# Side-chain replacements in a nanobody against a bacterial PRD domain-containing protein

The starting design was a 125-residue nanobody (VHH), modelled against a mostly helical surface of a bacterial PRD domain-containing protein. It sat with CDR1, CDR2 and part of its framework along the target's N-terminal helix, while CDR3 reached across to a neighbouring helical stretch.

Target sequence, possibly a single domain of the protein: MNLETRLEILHSSSVIDTDTKDIMVKIINMFKDKYNIILTEENASMMVTHISMAIMRVKNNEDIKSIDVAAYQEVLENENYEKVLEIYDDILAISNISFPEDEKKYILVNICVILENI

Starting nanobody: EVQLVESGGGVVQPGRSLRLSCAASGFTLSDYVIHWVRQAPGKGLEWIGNIAPDGSTYYNPSLKSLVTISRDDSTNTLYLQMNSLRAEDTAIYYCARFDKKNVYGPSASGLFSYWGKGTLVTVSS

Backbone model:
């Protein structure tokens, strides 16, 4: 099973809307086109699911539990922190979503995991 | 108790058609999105498609011309029609109930909270 199939299951199961699925496809392509990072089910299933759900939570005005402080501190101390922020800004530009601070922190953690596993 | 029971598997010749059944108990099929998935020997899970509460169906693009999903609400039974069977269609076929709470799981199997035991389809001369 690949990331495209994961998005199809989420969409066809009414977890995400068509707009969110299309946004996630653009984000996956951006990683390849701009950063030369090939996202796969093995390396990115958690990030892809989390961002797609974060978009839906924002659209539905739903909150998320605050991230563990220790987990977020590891992001702030990451040697790739500036690249993580650049990727985050590209995700914002593609999604046109204003993420609350708690959502941003989770997304940054997920990007860090991607960069650590390449 | 929620149960899903697949049946209708067996040995079939290439080019033939086969219809699988999934009998549900403990819940109403038309209240949930129900999926068909399969696992070929030595391979990972492959998503076939689903049927939504309103009867809308969605298919894996690679299989859409070969399969049809339907539901009989009067018998609470889900069907998978497979046509023009090939050797690569040999697999264990499962019906599974999607659970929104499980979407953060690391594996595709974790997207579904209830599974049948499966029914084996062998496509062989």

Numbering runs sequentially along each chain and follows no antibody scheme. All structures and outcomes here were predicted computationally, and none has been verified by experiment.

On the N-terminal helix, the nanobody's framework Trp47 lay against target Thr5, Glu8 and Ile9. Val33 and His35 of CDR1 met target Ser13, and Asn50 and Tyr58 of CDR2 met Ser12. In CDR3, Phe98 and Leu111 shared target Ile9, Ala108 touched Met1, and Val103 and Tyr104 extended to the surface around Thr49 and Met53.

Each trial made one replacement in the running best, initially the starting design, and was judged against it.

## Around target Ser12 and the CDR3 contacts

Trial 1 was p.Asn50His, at a CDR2 residue that hydrogen-bonded to target Ser12. The variant underperformed in silico and was dropped. It could not be placed reliably on the target, so its contacts were unknown. Histidine can also form hydrogen bonds, but its ring may have been too bulky for this spot.

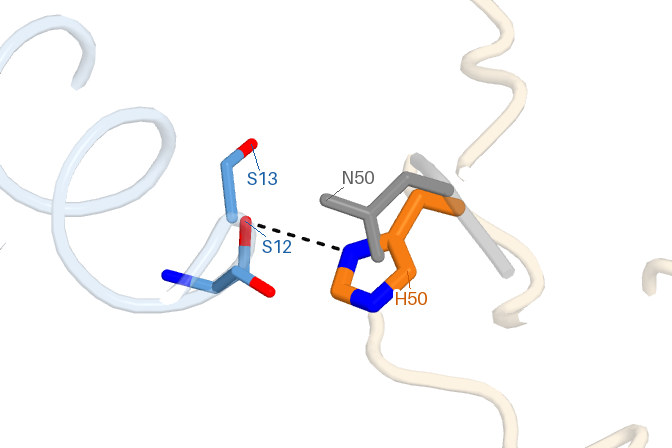
The p.Asn50His site, with the old side chain in gray, the new one in orange, and target Ser12 and Ser13 in blue. In every panel, a dashed line is a polar contact in that particular model; the description keeps to bonds found in a majority of the models.

In trial 2, p.Phe98Gln replaced the CDR3 ring resting on target Ile9, Ser13 and Val15. The result was a predicted loss. No dependable binding mode emerged, and a flexible polar amide was probably a poor substitute for a ring covering aliphatic side chains.

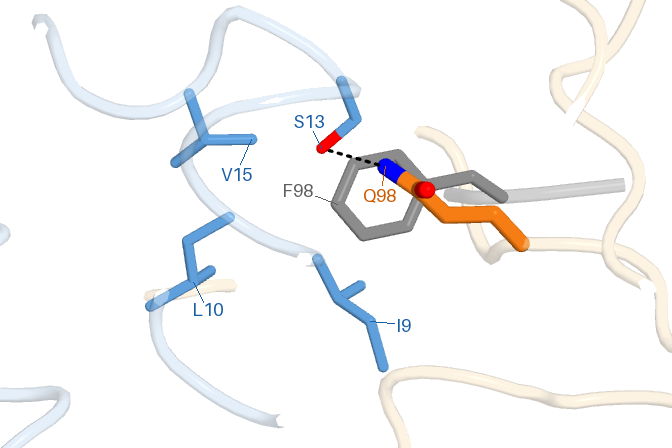
The p.Phe98Gln replacement beside target Ile9, Leu10, Ser13 and Val15.

Trial 3, p.Asn50Met, exchanged the amide bonded to target Ser12 for a longer thioether. The modelled interface deteriorated, and the nanobody's placement became uncertain. Extra length and poor hydrogen bonding could both have contributed.

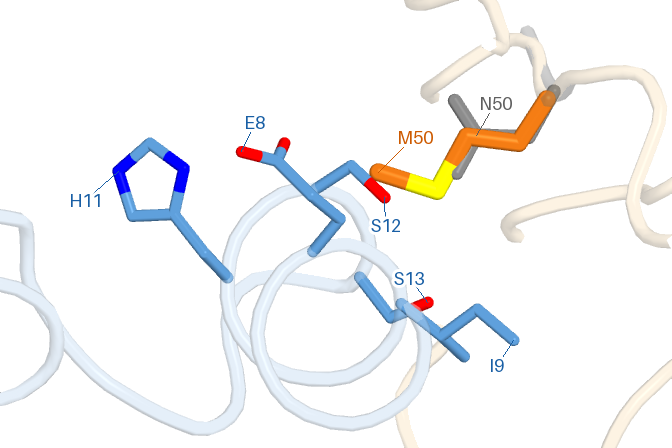
The p.Asn50Met variant laid onto the earlier pose, near target Glu8, Ile9, His11, Ser12 and Ser13.

Trial 4 introduced p.Val103Leu in CDR3, where valine touched target Leu10, Thr49 and Met53. The prediction hardly moved, and valine stayed. Leucine retained only the Met53 contact, suggesting that the exact packing here mattered little.

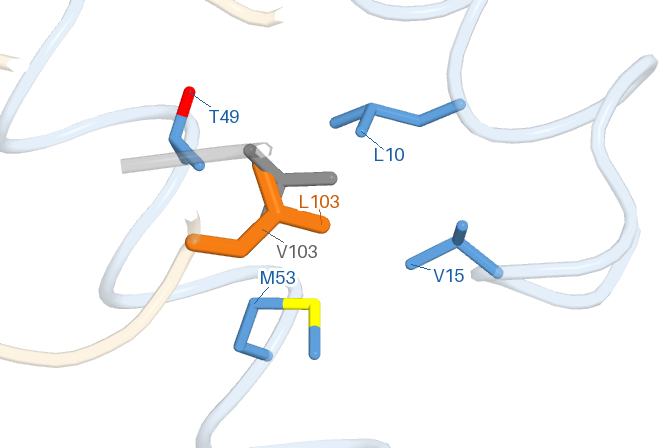
The p.Val103Leu replacement among target Leu10, Val15, Thr49 and Met53.

With p.Asn50Gln, trial 5 lengthened the partner of target Ser12 by one methylene. This brought a predicted loss, with no trustworthy arrangement of the complex to inspect. Since the amide was preserved, side-chain length was the likely problem.

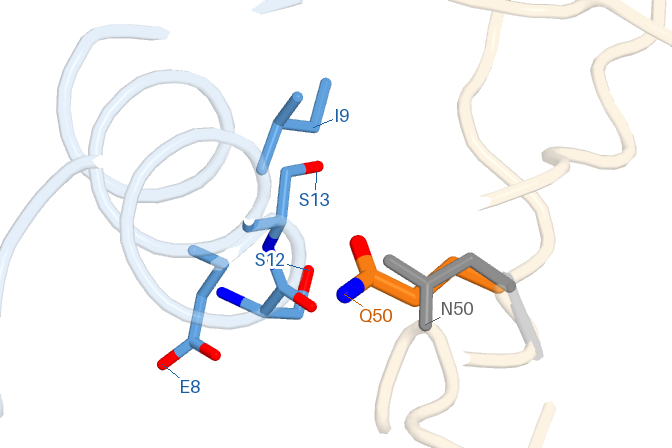
The p.Asn50Gln variant superimposed on the earlier pose, with target Glu8, Ile9, Ser12 and Ser13.

Trial 6, p.Leu111Asp, put a carboxylate where a CDR3 leucine leaned on target Ile9. It underperformed the running best in silico. Its position on the target was unresolved, but burying a charge against isoleucine would be expected to cost hydration while removing hydrophobic contact.

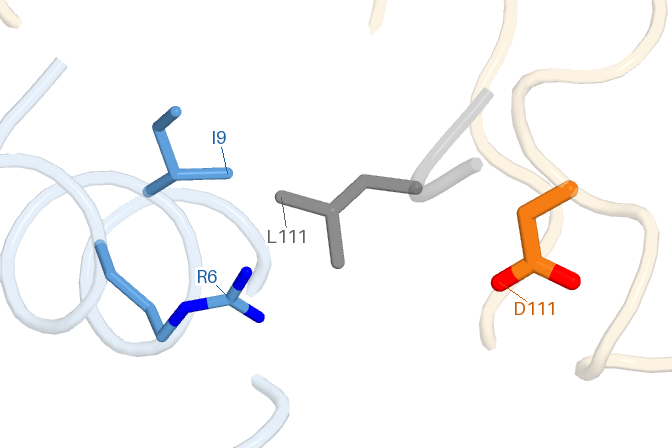
The p.Leu111Asp variant overlaid on the earlier pose, next to target Arg6 and Ile9.

In trial 7, p.Tyr58Leu replaced the CDR2 aromatic lying against target Ser12. The modelled interface deteriorated, so the starting design remained the running best. The complex was too uncertain to assign contacts, though a branched side chain may have covered the serine less well than a flat ring.

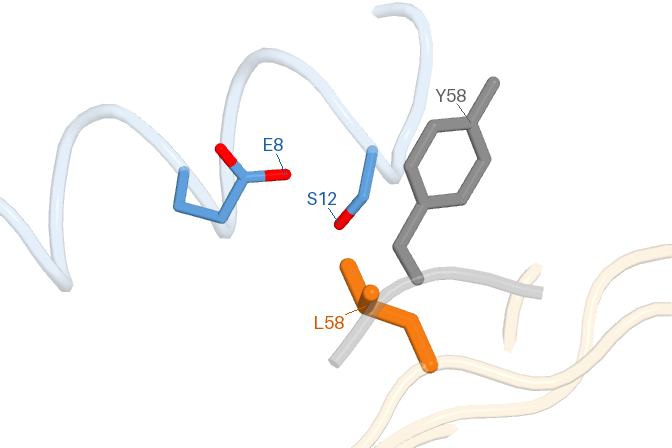
The p.Tyr58Leu replacement near target Glu8 and Ser12.

## CDR1 at Ser13, and the packing around Ile9

Trial 8 was p.Val33His, at a CDR1 valine that rested against target Ser13. The modelled interface improved greatly, and the variant became the running best.

His33 still touched Ser13 and added hydrogen bonds to the backbone of target Ser12 and Ser13. These residues end the helix, where backbone carbonyls often lack partners, so a polar ring plausibly satisfied groups that valine could not. Elsewhere, nanobody His35 gained contact with target Ile9, and framework Val37 and Leu45 with target Met1. Nanobody Asn50 lost its bond to the Ser12 side chain, although it was bonded to that residue's backbone. The gain may have reflected this broader reseating as well as the local chemistry.

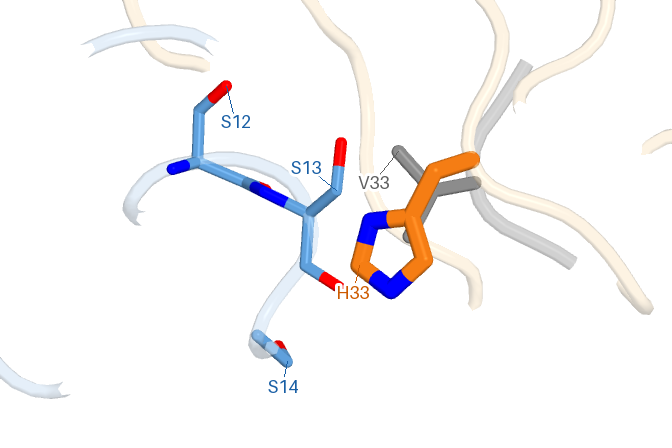
The p.Val33His replacement facing target Ser12, Ser13 and Ser14.

Trial 9 made p.Phe112Met in the His33 design, where this CDR3 phenylalanine touched target Ile9. A predicted loss followed, and phenylalanine was retained. Methionine reached Ile9 too, so the contacts did not explain the difference. The rigid ring may have supported the base of the loop better.

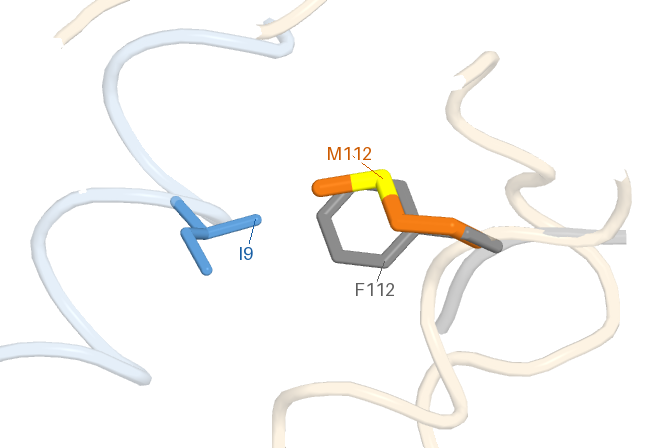
The p.Phe112Met replacement alongside target Ile9.

In trial 10, p.His33Leu replaced the imidazole that touched target Ser13 and bonded to the backbone of Ser12 and Ser13. The variant underperformed by a wide margin in silico. Leucine kept the Ser13 contact without the hydrogen bonds. Nanobody His35 left target Ile9, Val37 and Leu45 left Met1, and Asn50 recovered its bond to the Ser12 side chain. This return to the valine pattern suggested that bulk alone could not replace histidine's polarity and shape.

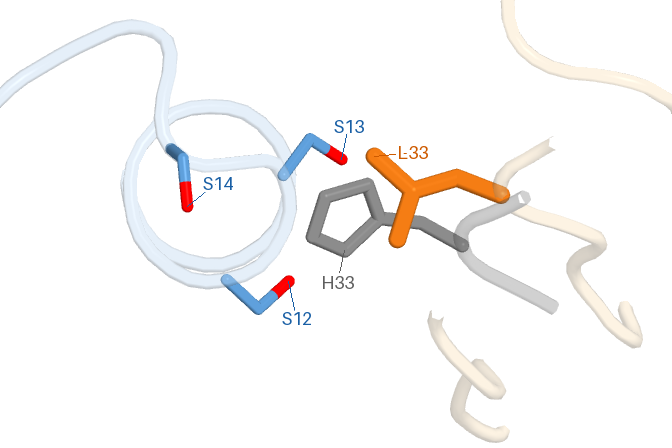
The p.His33Leu replacement with target Ser12, Ser13 and Ser14.

## CDR2 against the Ser12 backbone

Trial 11 applied p.Asn50Gln with His33 now present, and with the asparagine touching target Ser12 and bonding to its backbone. The predicted loss was large. Glutamine preserved those interactions, but nanobody His35, Val37 and Tyr104 lost their respective links to target Ile9, Met1 and Arg57. Accommodating the longer side chain may have shifted the nanobody, which shows why contacts away from a replacement are worth checking.

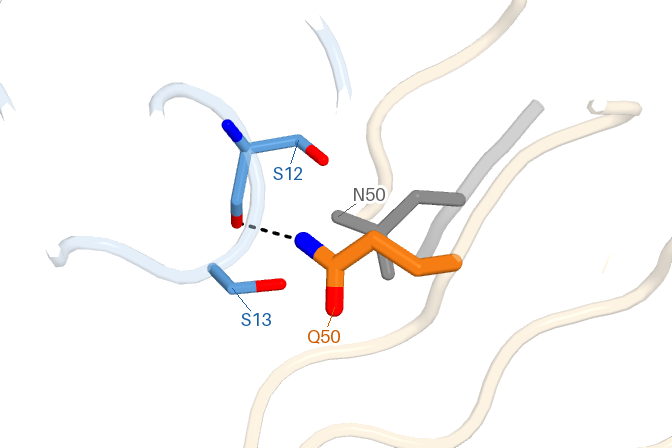
The p.Asn50Gln replacement beside target Ser12 and Ser13.

Trial 12, p.Asn50Tyr, placed a phenol ring at the same contact with target Ser12. The modelled interface deteriorated sharply, and no credible placement was found. Histidine, methionine, glutamine and tyrosine differ chemically but are all larger than asparagine, so limited room was the simplest shared explanation.

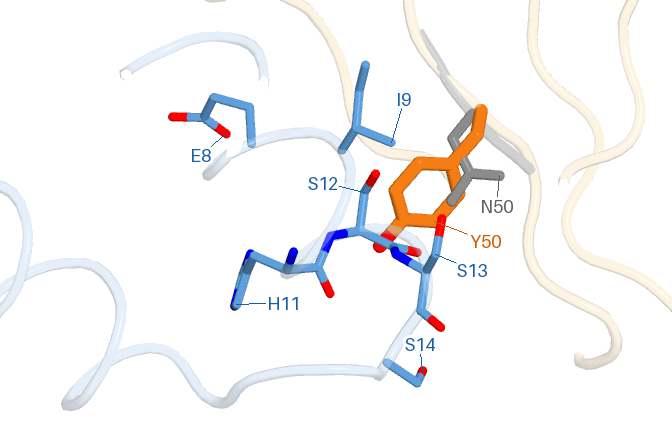
The p.Asn50Tyr variant laid onto the earlier pose, with target Glu8, Ile9 and His11 through Ser14.

## The middle of CDR3

In trial 13, p.Tyr104Phe removed the hydroxyl from a residue that lay on target Thr49, His50 and Met53 and hydrogen-bonded to Arg57. The variant performed about level in silico, and tyrosine was kept. Phenylalanine maintained the ring contacts and added target Met46, while the Arg57 bond disappeared. Either that bond was worth little or the added packing offset it.

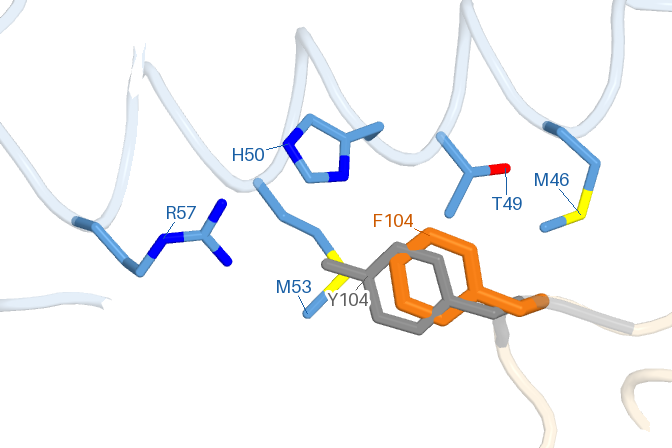
The p.Tyr104Phe replacement among target Met46, Thr49, His50, Met53 and Arg57.

Trial 14, p.Gly105Ala, added a methyl group to a residue whose backbone hydrogen-bonded to target Arg6. It outperformed the running best in silico and was carried forward together with His33.

Ala105 kept the Arg6 bond and made no new target contact itself. Nanobody Asn50 regained its bond to the target Ser12 side chain, and Val103 traded target Thr49 for Val15. Alanine permits fewer backbone conformations than glycine, so the benefit may have come indirectly, from a steadier or slightly repositioned loop.

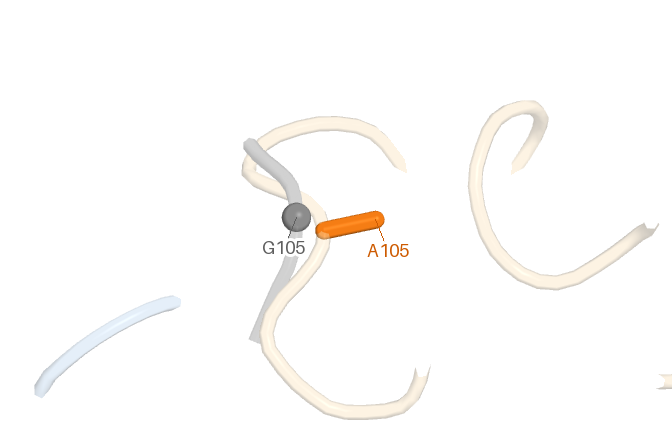
The p.Gly105Ala replacement, with no target residue close enough to be drawn.

## The rings along target Ile9 to Val15

Trial 15 was p.Phe98Pro, at a ring that by now covered target Ile9, Leu10, Ser13 and Val15. It produced a large predicted loss, and the binding geometry could not be established. Proline was probably too small to span the patch, and its constrained backbone may also have distorted CDR3.

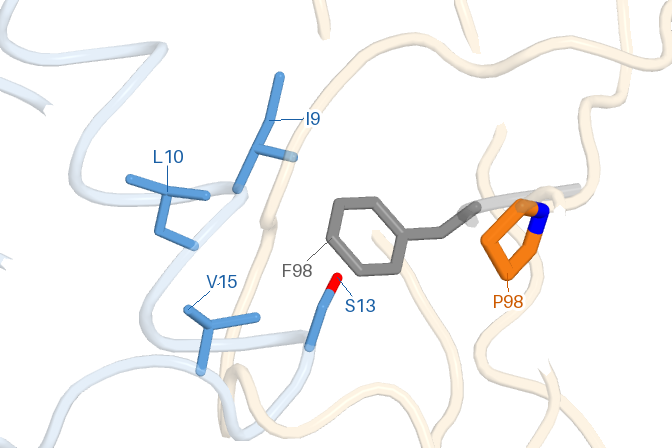
The p.Phe98Pro variant overlaid on the earlier pose, with target Ile9, Leu10, Ser13 and Val15.

In trial 16, p.Phe98Asn substituted a short amide for the ring over that same patch. The modelled interface deteriorated severely. Asn98 only grazed target Ser13, nanobody His33 lost its bond to the Ser12 backbone, and His35 lost contact with Ile9. Nanobody Lys100 came against target Val15, evidently without making up the deficit. Phe98 therefore seemed both to cover hydrophobic surface and to help seat CDR1.

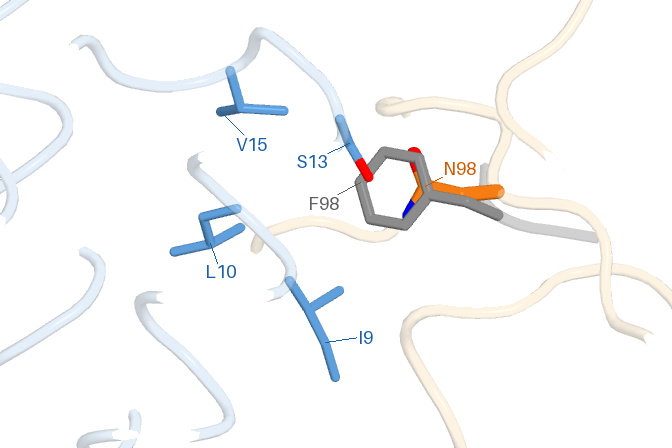
The p.Phe98Asn replacement opposite target Ile9, Leu10, Ser13 and Val15.

Trial 17, p.Tyr58His, put a smaller ring where tyrosine touched target Ser12. There was no clear predicted gain or loss, and tyrosine stayed. Histidine kept the contact, which, alongside the leucine result, suggested a preference for a flat ring. Nanobody His33 also lost its bonds to the target Ser12 and Ser13 backbone at no evident cost, a reason not to credit its advantage to those bonds alone.

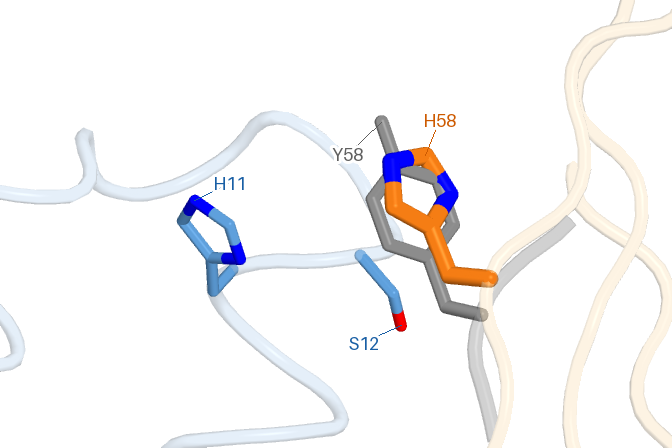
The p.Tyr58His replacement near target His11 and Ser12.

Trial 18 made p.Phe98Gln in the design carrying His33 and Ala105, removing the ring from target Ile9, Leu10, Ser13 and Val15. The variant heavily underperformed in silico and had no well-defined position on the target. Those retained replacements apparently had not relieved the need for hydrophobic cover here.

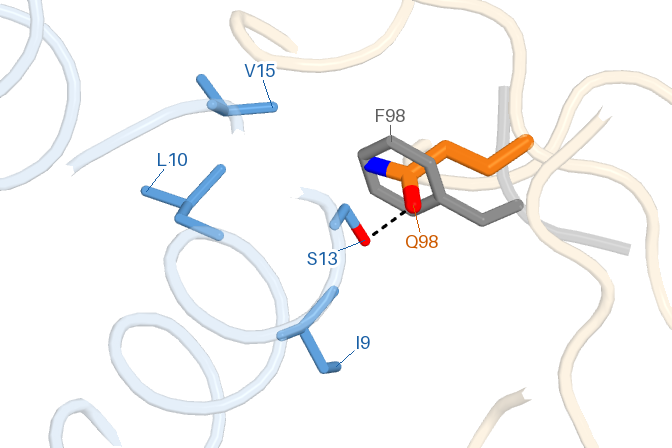
The p.Phe98Gln site with target Ile9, Leu10, Ser13 and Val15.

## The interface as a whole

The best design overall came from trial 14 and combined p.Val33His with p.Gly105Ala. It far outperformed the start in silico, although confidence in its predicted interface was only moderate.

Final nanobody: EVQLVESGGGVVQPGRSLRLSCAASGFTLSDYHIHWVRQAPGKGLEWIGNIAPDGSTYYNPSLKSLVTISRDDSTNTLYLQMNSLRAEDTAIYYCARFDKKNVYAPSASGLFSYWGKGTLVTVSS

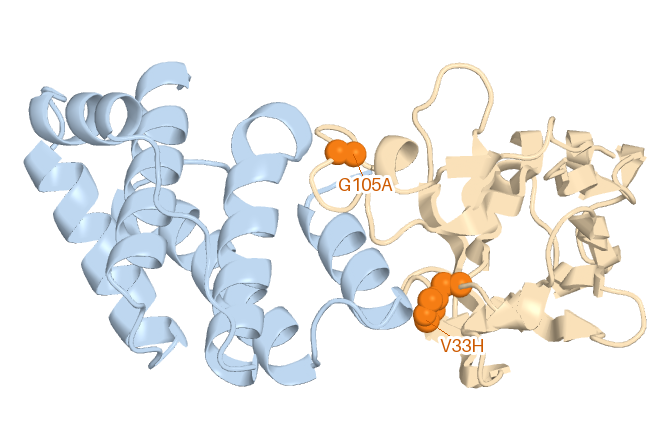
The whole final complex, with the target in pale blue, the nanobody in pale orange, and the changed side chains His33 and Ala105 as orange spheres.

The predictions favored a binder that paired hydrophobic cover over target Ile9, Leu10 and Val15 with closely fitted polar groups at Ser12 and Ser13. For the cover, they favored phenylalanine at nanobody positions 98 and 112 and leucine at 111. At the end of the helix, they favored histidine at 33, compact asparagine at 50, and a ring at 58, either tyrosine or histidine. Nanobody His35 and Trp47 also lined this helix but were never varied.

In the middle of CDR3, valine or leucine served at 103 and tyrosine or phenylalanine at 104, while alanine was preferred to glycine at 105. Loop shape probably mattered because its backbone hydrogen-bonded to target Arg6, Glu41 and Ser45.

By these predictions, the choices to avoid were an amide or proline at 98, a negative charge at 111, methionine at 112, aliphatic side chains at 33 or 58, and side chains larger than asparagine at 50.